# Substitution by substitution: a minibinder for a HEPN domain

A lone arginine stands out on one helical face of a HEPN domain-containing protein from Rhodospirillales. Its positive charge sits among leucines, a valine and several acidic side chains, offering a binder both greasy and charged surfaces. That face was the target for a 93-residue minibinder. All structures and outcomes here came from computer models, and experiments might tell a different story.

The target sequence, possibly one domain of the full protein: MPDSPTAKTFFALAEEDLRAAELSMEAAPHSAYSLLARAAEKAAKAVLCHEGIRPPKTHSLDALASLLPVDHKWRLPIGDLENISIAAVSAGYPTTEGTPFDLPSAEEMKKSAAEVRKLVSGIHRYLGLSRP

The starting binder: GVIYNLGGNKVVVSKELAEKLDELAKEFIELGESEEEGFRFLAAGKKEYVKGMSEEERELAIKMIREILEHAEEMSEEERRNFEEALKALESV

Predicted complex (target, then binder):
Amino acid sequence: MPDSPTAKTFFALAEEDLRAAELSMEAAPHSAYSLLARAAEKAAKAVLCHEGIRPPKTHSLDALASLLPVDHKWRLPIGDLENISIAAVSAGYPTTEGTPFDLPSAEEMKKSAAEVRKLVSGIHRYLGLSRP
Amino acid sequence: GVIYNLGGNKVVVSKELAEKLDELAKEFIELGESEEEGFRFLAAGKKEYVKGMSEEERELAIKMIREILEHAEEMSEEERRNFEEALKALESV
């Protein structure tokens, strides 16, 4: 299918969030982790728009993936990152005691960033946005 | 069969079951009432995620999990345990 302007915009915003996460991971890890999840979410929404599906408001990668056909190339890769989405919701808010939520280890955060980068790069190629 | 991923639990189900489960998931998404927006957290067995669900959301999640437990073609013992614990949490509310 040809790209919709909405799909192209979601993807551009996903890449922006991912780049910001990569640049800020050491200095602002809670914000960076939230940006990783937002990047994956926007990339998933770009795929939905590309397929002619209106993305719902949800932050759940599982919910977004479930709107794609069961054998869709991107369904499982999107759903596989749900744990990042879960952790990012917590990372954006204080605990009930008013303290920051514990983040995953620095090694786990680097792994999460690489997984999101892999998803975004694959979706980029899938959408065909790299060539005029 | 096809791989169906729910809350990090990957099971093998028929394509027909996967499509039925997706129809139920779409109903759940359209309700949109739970704080975390996902019975998918329940597959990890964490009771705190049930707290914000409406009765309608719980009923859909229960139906999805029962369909998986009854009809999955392949499921590991760990995955079965996760779904059974999520079901227990949903039913205890």

A script chose the substitutions and made each design from the current lead, initially the starting binder.

## 1. Glu36Tyr

Replacing Glu36, in the binder's second helix, with tyrosine weakened predicted binding. The glutamate had no steady partner on the target, and the variant could not be placed with confidence. A large aromatic ring may be hard to accommodate here. The starting binder remained the lead.

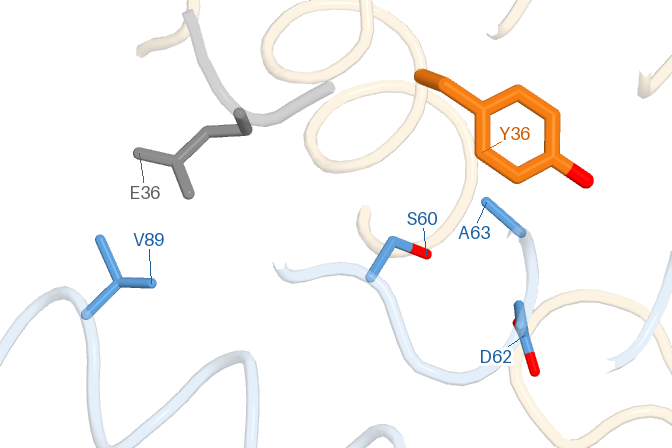
Glu36Tyr laid onto the earlier pose near target Ser60, Asp62, Ala63 and Val89, with the old side chain gray, the new one orange and target residues blue. Only one of the repeated predictions is pictured each time, with dashes for its possible hydrogen bonds; the text goes by what most predictions agree on, which may be fewer bonds.

## 2. Glu36Asp

With aspartate at the same position, predicted binding was about the same, and the lead stayed. Aspartate keeps the negative charge on a shorter side chain. It brushed target Thr58 and His59, apparently too lightly to matter.

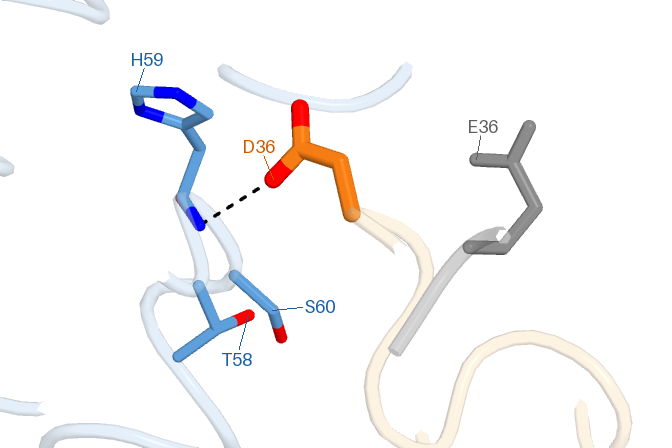
Glu36Asp with target Thr58, His59 and Ser60, the old binder overlaid on the new pose.

## 3. Val2Phe

Val2Phe, in the binder's first strand, left the modelled interaction essentially unchanged. Valine had made no consistent contact, whereas phenylalanine rested against target Val70. Although the two hydrophobic side chains suit each other, the new contact brought no clear benefit and the substitution was dropped.

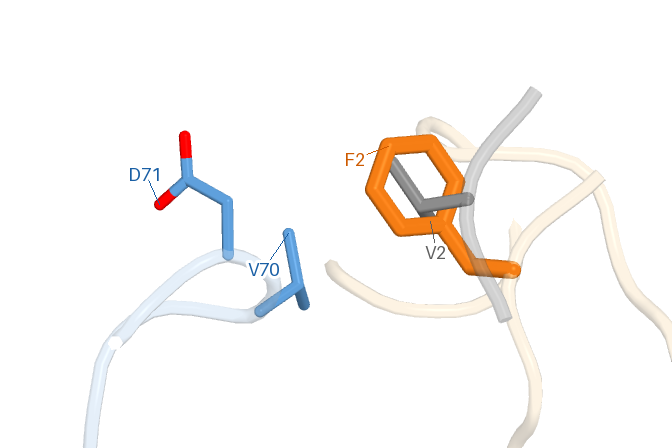
Val2Phe beside target Val70 and Asp71.

## 4. Lys15Gly and Lys26His

Lys15Gly and Lys26His, made together in the binder's first helix, had little net effect on predicted binding. Glycine gave up Lys15's contact with target Val70. Where Lys26 had only grazed target Leu67, histidine settled against it and hydrogen-bonded to the backbone of target Ser66. A loss and a gain may have cancelled, but neither substitution was tested alone. Neither was kept.

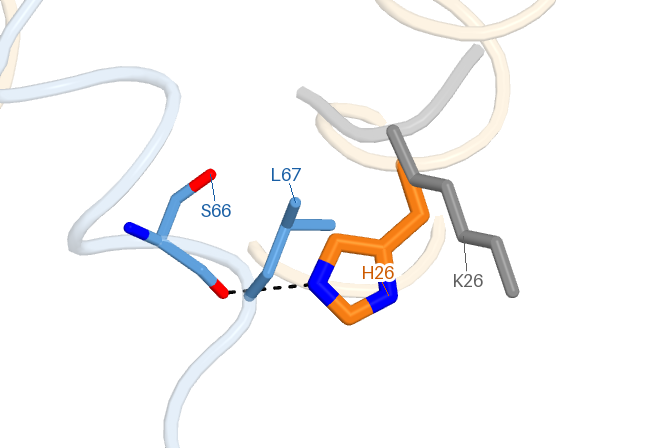
Lys26His with target Ser66 and Leu67.

## 5. Tyr4Val

The modelled interaction got weaker when Tyr4, in the binder's first strand, became valine. The tyrosine had made only glancing contact with target Arg75, yet without it the pose was uncertain. So light a contact hardly explains the loss, and the ring may instead help support the binder's own structure. Tyr4 stayed.

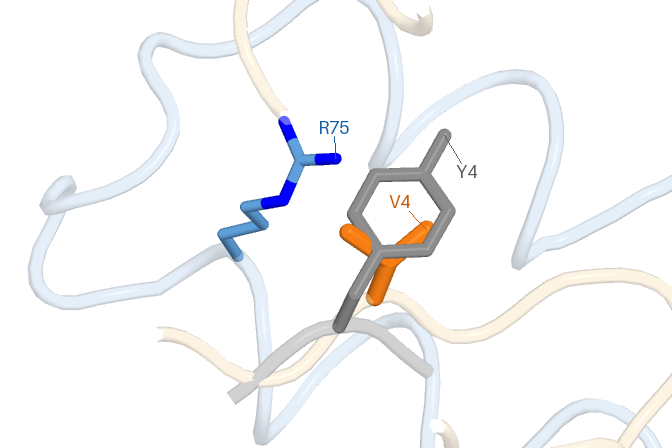
Tyr4Val near target Arg75.

## 6. Lys10Tyr

Lys10Tyr, in the binder's second strand, made predicted binding much weaker. The lysine had formed a salt bridge with target Asp80, a pairing of opposite charges that neutral tyrosine cannot reproduce. No reliable pose emerged, suggesting that the bridge helped locate the strand on the target. The lead kept its lysine.

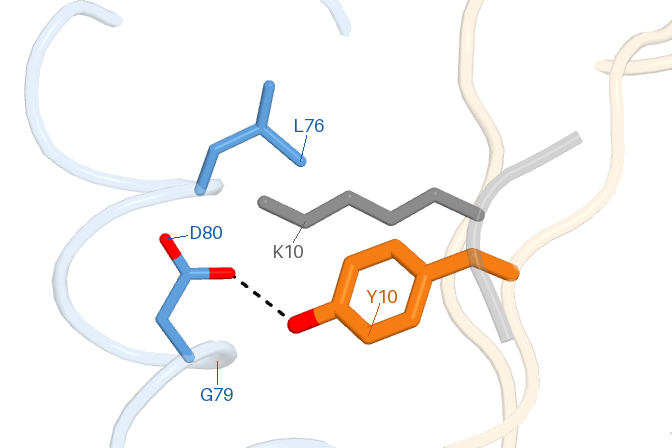
Lys10Tyr with target Leu76, Gly79 and Asp80.

## 7. Val2Gln

Glutamine in place of binder Val2 weakened the modelled interaction and was discarded. Valine had no steady contact to lose, but the variant's placement became doubtful. Since phenylalanine had been tolerated, a plausible reading is that this spot near target Val70 prefers a hydrophobic side chain to a polar amide.

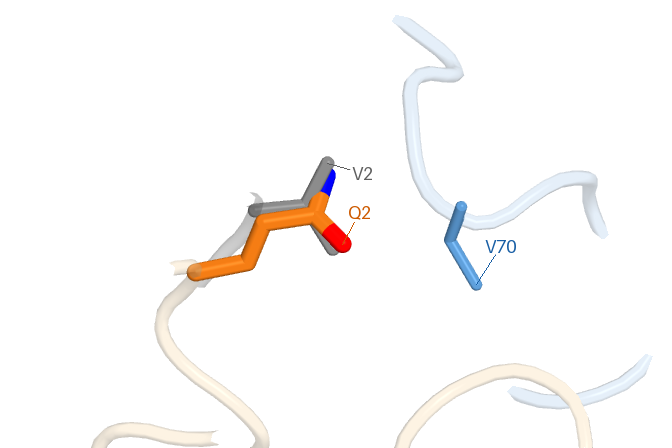
Val2Gln next to target Val70.

## 8. Tyr49Glu

Predicted binding fell sharply with Tyr49Glu, in a binder loop. Tyrosine had just skimmed target Ile86, and the glutamate variant had no dependable pose. A negative charge may be unwelcome beside that hydrophobic residue, particularly with acidic Glu82 one turn away on the same target helix. The lead was unchanged.

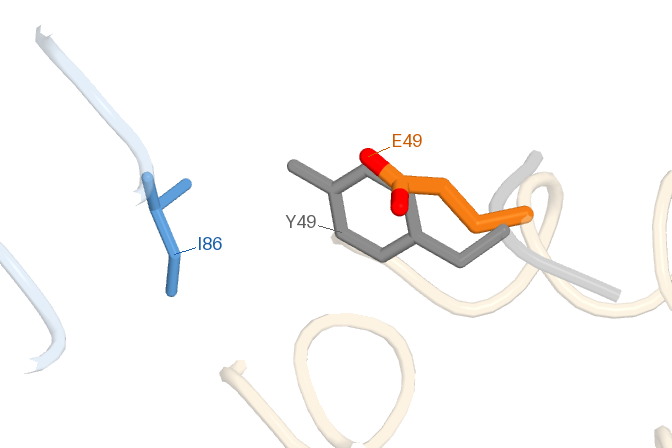
Tyr49Glu laid onto the earlier pose beside target Ile86.

## 9. Phe41Asn

Phe41Asn, in the binder's second helix, made no appreciable difference to predicted binding. Phenylalanine had no regular partner, and asparagine lightly touched target Ile86. Elsewhere, binder Asn5 met target Gly79, binder Glu33 met target Lys57, and binder Glu36 hydrogen-bonded to target Thr58. A longer list of contacts did not amount to a better design, and the lead stood.

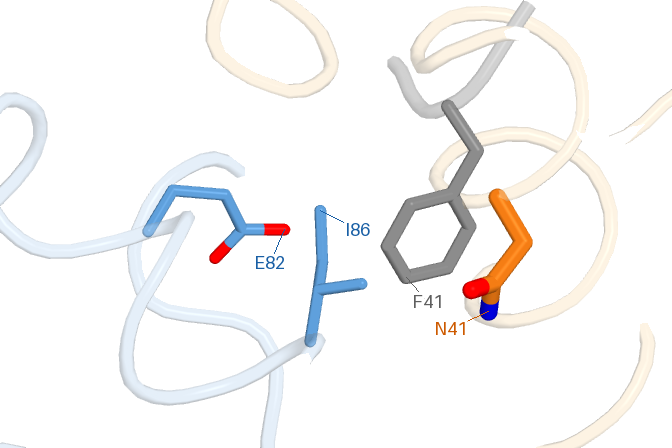
Phe41Asn with target Glu82 and Ile86.

## 10. Glu37Leu

The modelled interaction held steady when Glu37, also in the binder's second helix, became leucine. Glutamate had brushed the target loop at Thr58, His59 and Ser60, while leucine made no lasting contact. Those faint touches seem to have contributed little. The substitution was not carried forward.

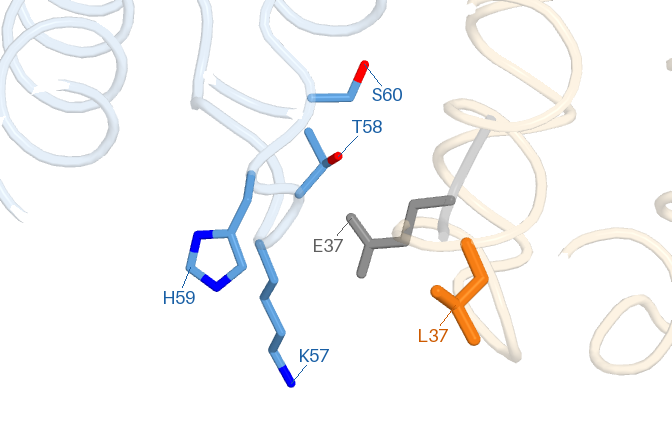
Glu37Leu beside target Lys57, Thr58, His59 and Ser60.

## 11. Glu36Val

Glu36Val strengthened predicted binding, and this design became the current lead. Neither side chain had a steady target contact, so direct packing does not explain the gain. The new contacts came from binder Asn5, which lay against target Gly79 and hydrogen-bonded to target Asp80.

Aspartate had made no difference here and tyrosine had hurt, so a small, uncharged residue may let the binder seat itself better. The Asn5 contact with target Gly79 had also appeared in design 9 without a benefit, making it an unlikely explanation on its own.

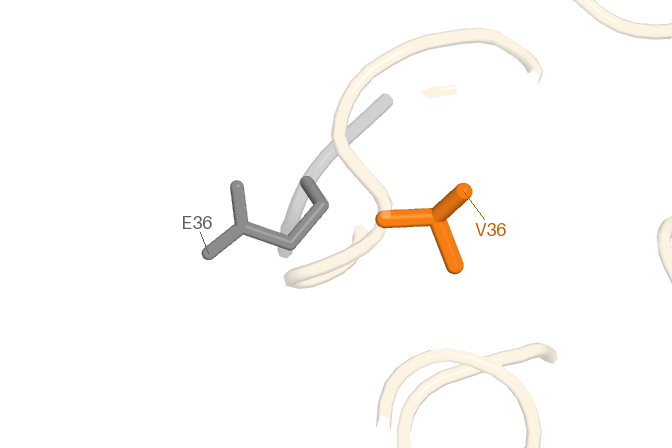
Glu36Val with the old binder overlaid on the new pose and no target residue close enough to draw.

## 12. Ile3Phe

With Ile3Phe in the binder's first strand, the modelled interaction got stronger. Both residues nestled against target Leu76, so the partner stayed the same. The broader aromatic ring probably covered the leucine more fully, improving an existing hydrophobic contact. Phe3 joined Val36 in the lead.

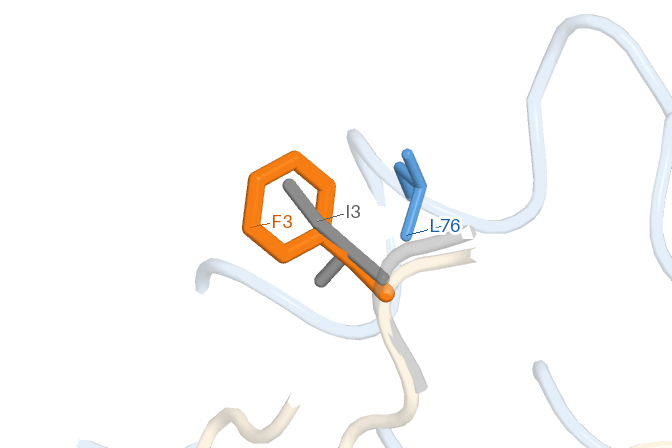
Ile3Phe against target Leu76.

## 13. Tyr4Glu

Tyr4Glu left predicted binding far weaker and was rejected. In the current lead, the binder's tyrosine grazed target Ser66 and Arg75. Glutamate might seem a natural partner for an arginine, but the model found no convincing pose. With valine also unfavorable, the likelier lesson is that something about the tyrosine itself, perhaps its bulk, supported this part of the binder.

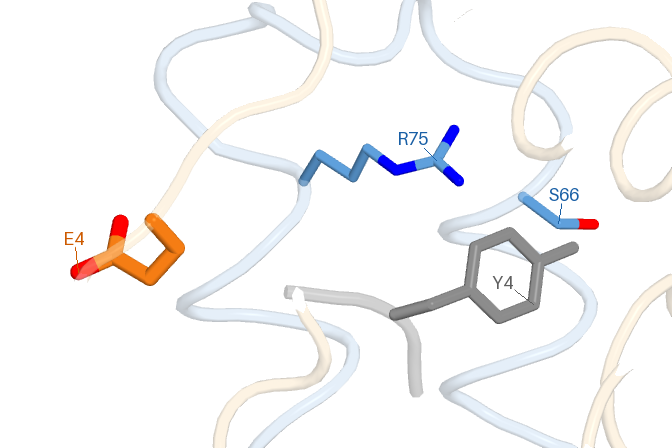
Tyr4Glu laid onto the earlier pose near target Ser66 and Arg75.

## 14. Tyr49Asn

Asparagine at binder position 49 gave about the same predicted binding, so the lead stayed. Tyrosine's slight touch, now on target Val89, disappeared. So did the packing of binder Asp22 against target Ser66 and of binder Arg40 against target His59. The ring was apparently dispensable, which points to charge as the trouble with glutamate in design 8, although that was tested in an earlier lead.

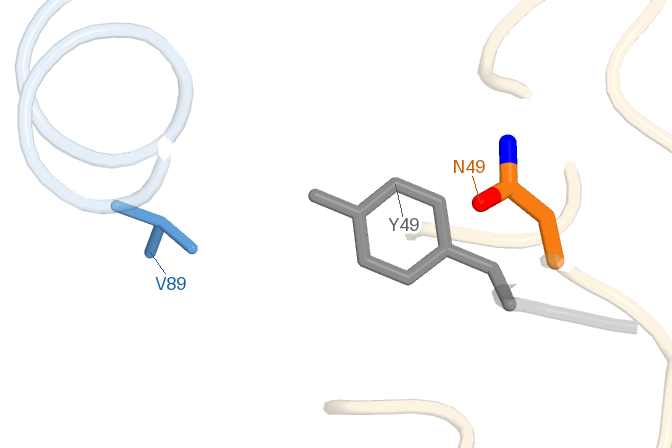
Tyr49Asn near target Val89.

## 15. Ile29Ser

Changing Ile29, in the binder's first helix, to serine greatly weakened the modelled interaction. Isoleucine had tucked into a hydrophobic patch formed by target Pro56, Ala63 and Leu67. Small, polar serine made no steady contact and presumably left that patch uncovered. Ile29 was retained as a likely anchor.

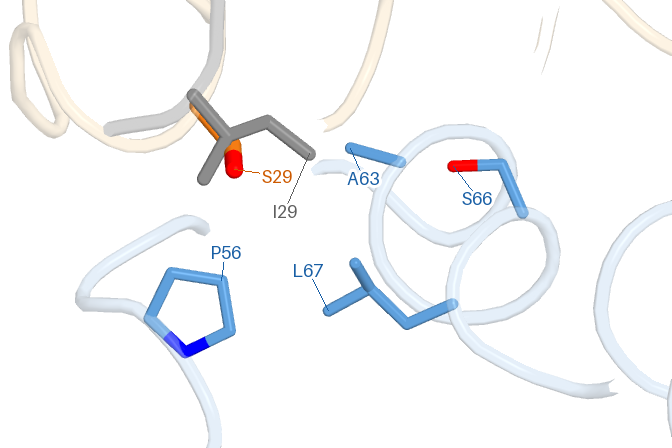
Ile29Ser with target Pro56, Ala63, Ser66 and Leu67.

## 16. Val2Met and Phe41Tyr

Predicted binding got stronger when Val2Met and Phe41Tyr were made together, and both entered the lead. Binder Val2 had by now come to rest on target Val70, and methionine kept that hydrophobic contact. Tyr41 leaned on target Ile86 and Val89, where phenylalanine had had no steady partner. Binder Lys15 and Glu19 also gained contact with target Val70, as did binder Glu33 with target Lys57. Either substitution, or both, could have been responsible.

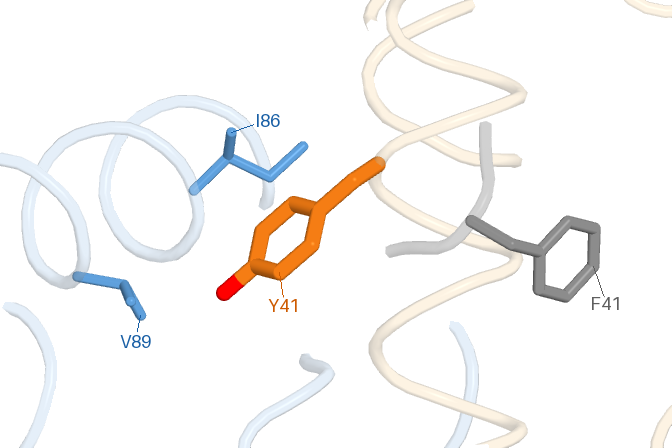
Phe41Tyr with target Ile86 and Val89.

## 17. Tyr41His

Tyr41His strengthened the modelled interaction, making this the current lead. The binder's smaller ring stayed against target Val89 but let go of target Ile86, and binder Glu37 lost a hydrogen bond to the backbone of target His59. These losses do not explain the improvement. A compact, polar ring may suit this spot, though polarity alone, with asparagine, had not helped in design 9.

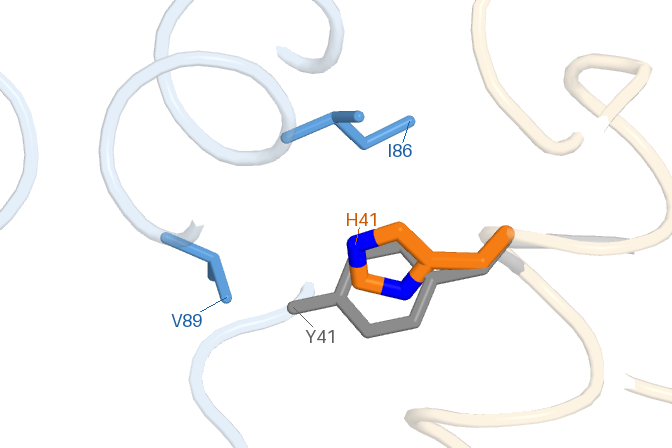
Tyr41His with target Ile86 and Val89.

## 18. Asp22His

Asp22His, in the binder's first helix, caused a large drop in predicted binding. Aspartate had sat against target Ser66 and formed a salt bridge with target Arg75. Histidine lacks that negative charge, and the binder adopted a different pose with His22 against target Ile86. The bridge probably helped fix the binder's orientation, and the lead kept Asp22.

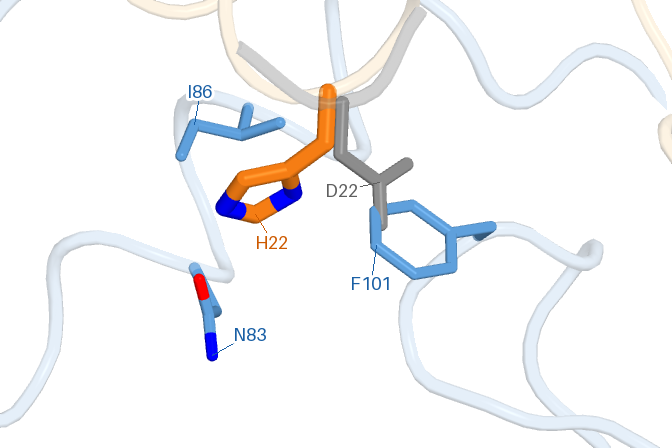
Asp22His with target Asn83, Ile86 and Phe101, the old binder overlaid on the new pose.

## 19. Ala18Arg

The modelled interaction became much weaker with Ala18Arg, one turn away on the same binder helix. Alanine had been in light contact with target Val70 and Arg75, and the variant could not be confidently positioned. A long, positive side chain probably crowded this space and repelled the target's arginine. It was not kept.

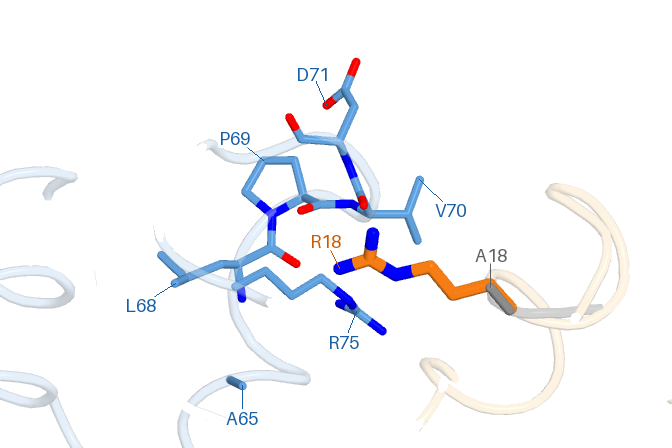
Ala18Arg laid onto the earlier pose among target Ala65, Leu68, Pro69, Val70, Asp71 and Arg75.

## The final binder

Design 17 was the best overall, differing from the start by Val2Met, Ile3Phe, Glu36Val and Phe41His. Its predicted binding was far stronger than the starting binder's, and its interface was modelled with confidence.

The final sequence: GMFYNLGGNKVVVSKELAEKLDELAKEFIELGESEVEGFRHLAAGKKEYVKGMSEEERELAIKMIREILEHAEEMSEEERRNFEEALKALESV

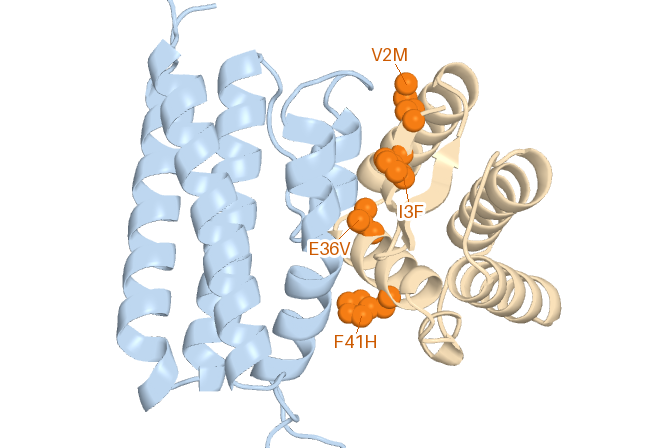
The final complex, with the target pale blue, the binder pale orange and the side chains that differ from the start as orange spheres.

## What this target wants

The predictions favored charged partners for the target's charges: an acid at binder position 22 for target Arg75, and a base at position 10 for target Asp80. Binder Arg40 also bridged to target Glu82 and hydrogen-bonded to target Ser85, while the backbone of binder Gly7 bonded to target Asp62, though neither binder position was varied.

Hydrophobic packing appeared to carry much of the rest. The models preferred isoleucine at binder position 29 for the target's Pro56, Ala63 and Leu67 patch, and phenylalanine at position 3 for target Leu76. They also favored a nonpolar residue at position 2 beside target Val70, and histidine at position 41 against target Val89. Among binder positions with little or no target contact, tyrosine at 4, alanine at 18 and valine at 36 fared best.

The predictions argued against removing either tested salt bridge, swapping the binder's Ile29 for a small polar residue, or replacing its Tyr4. They also disfavored glutamine at binder position 2, a bulky positive residue at 18, a large ring at 36 and a negative charge at 49.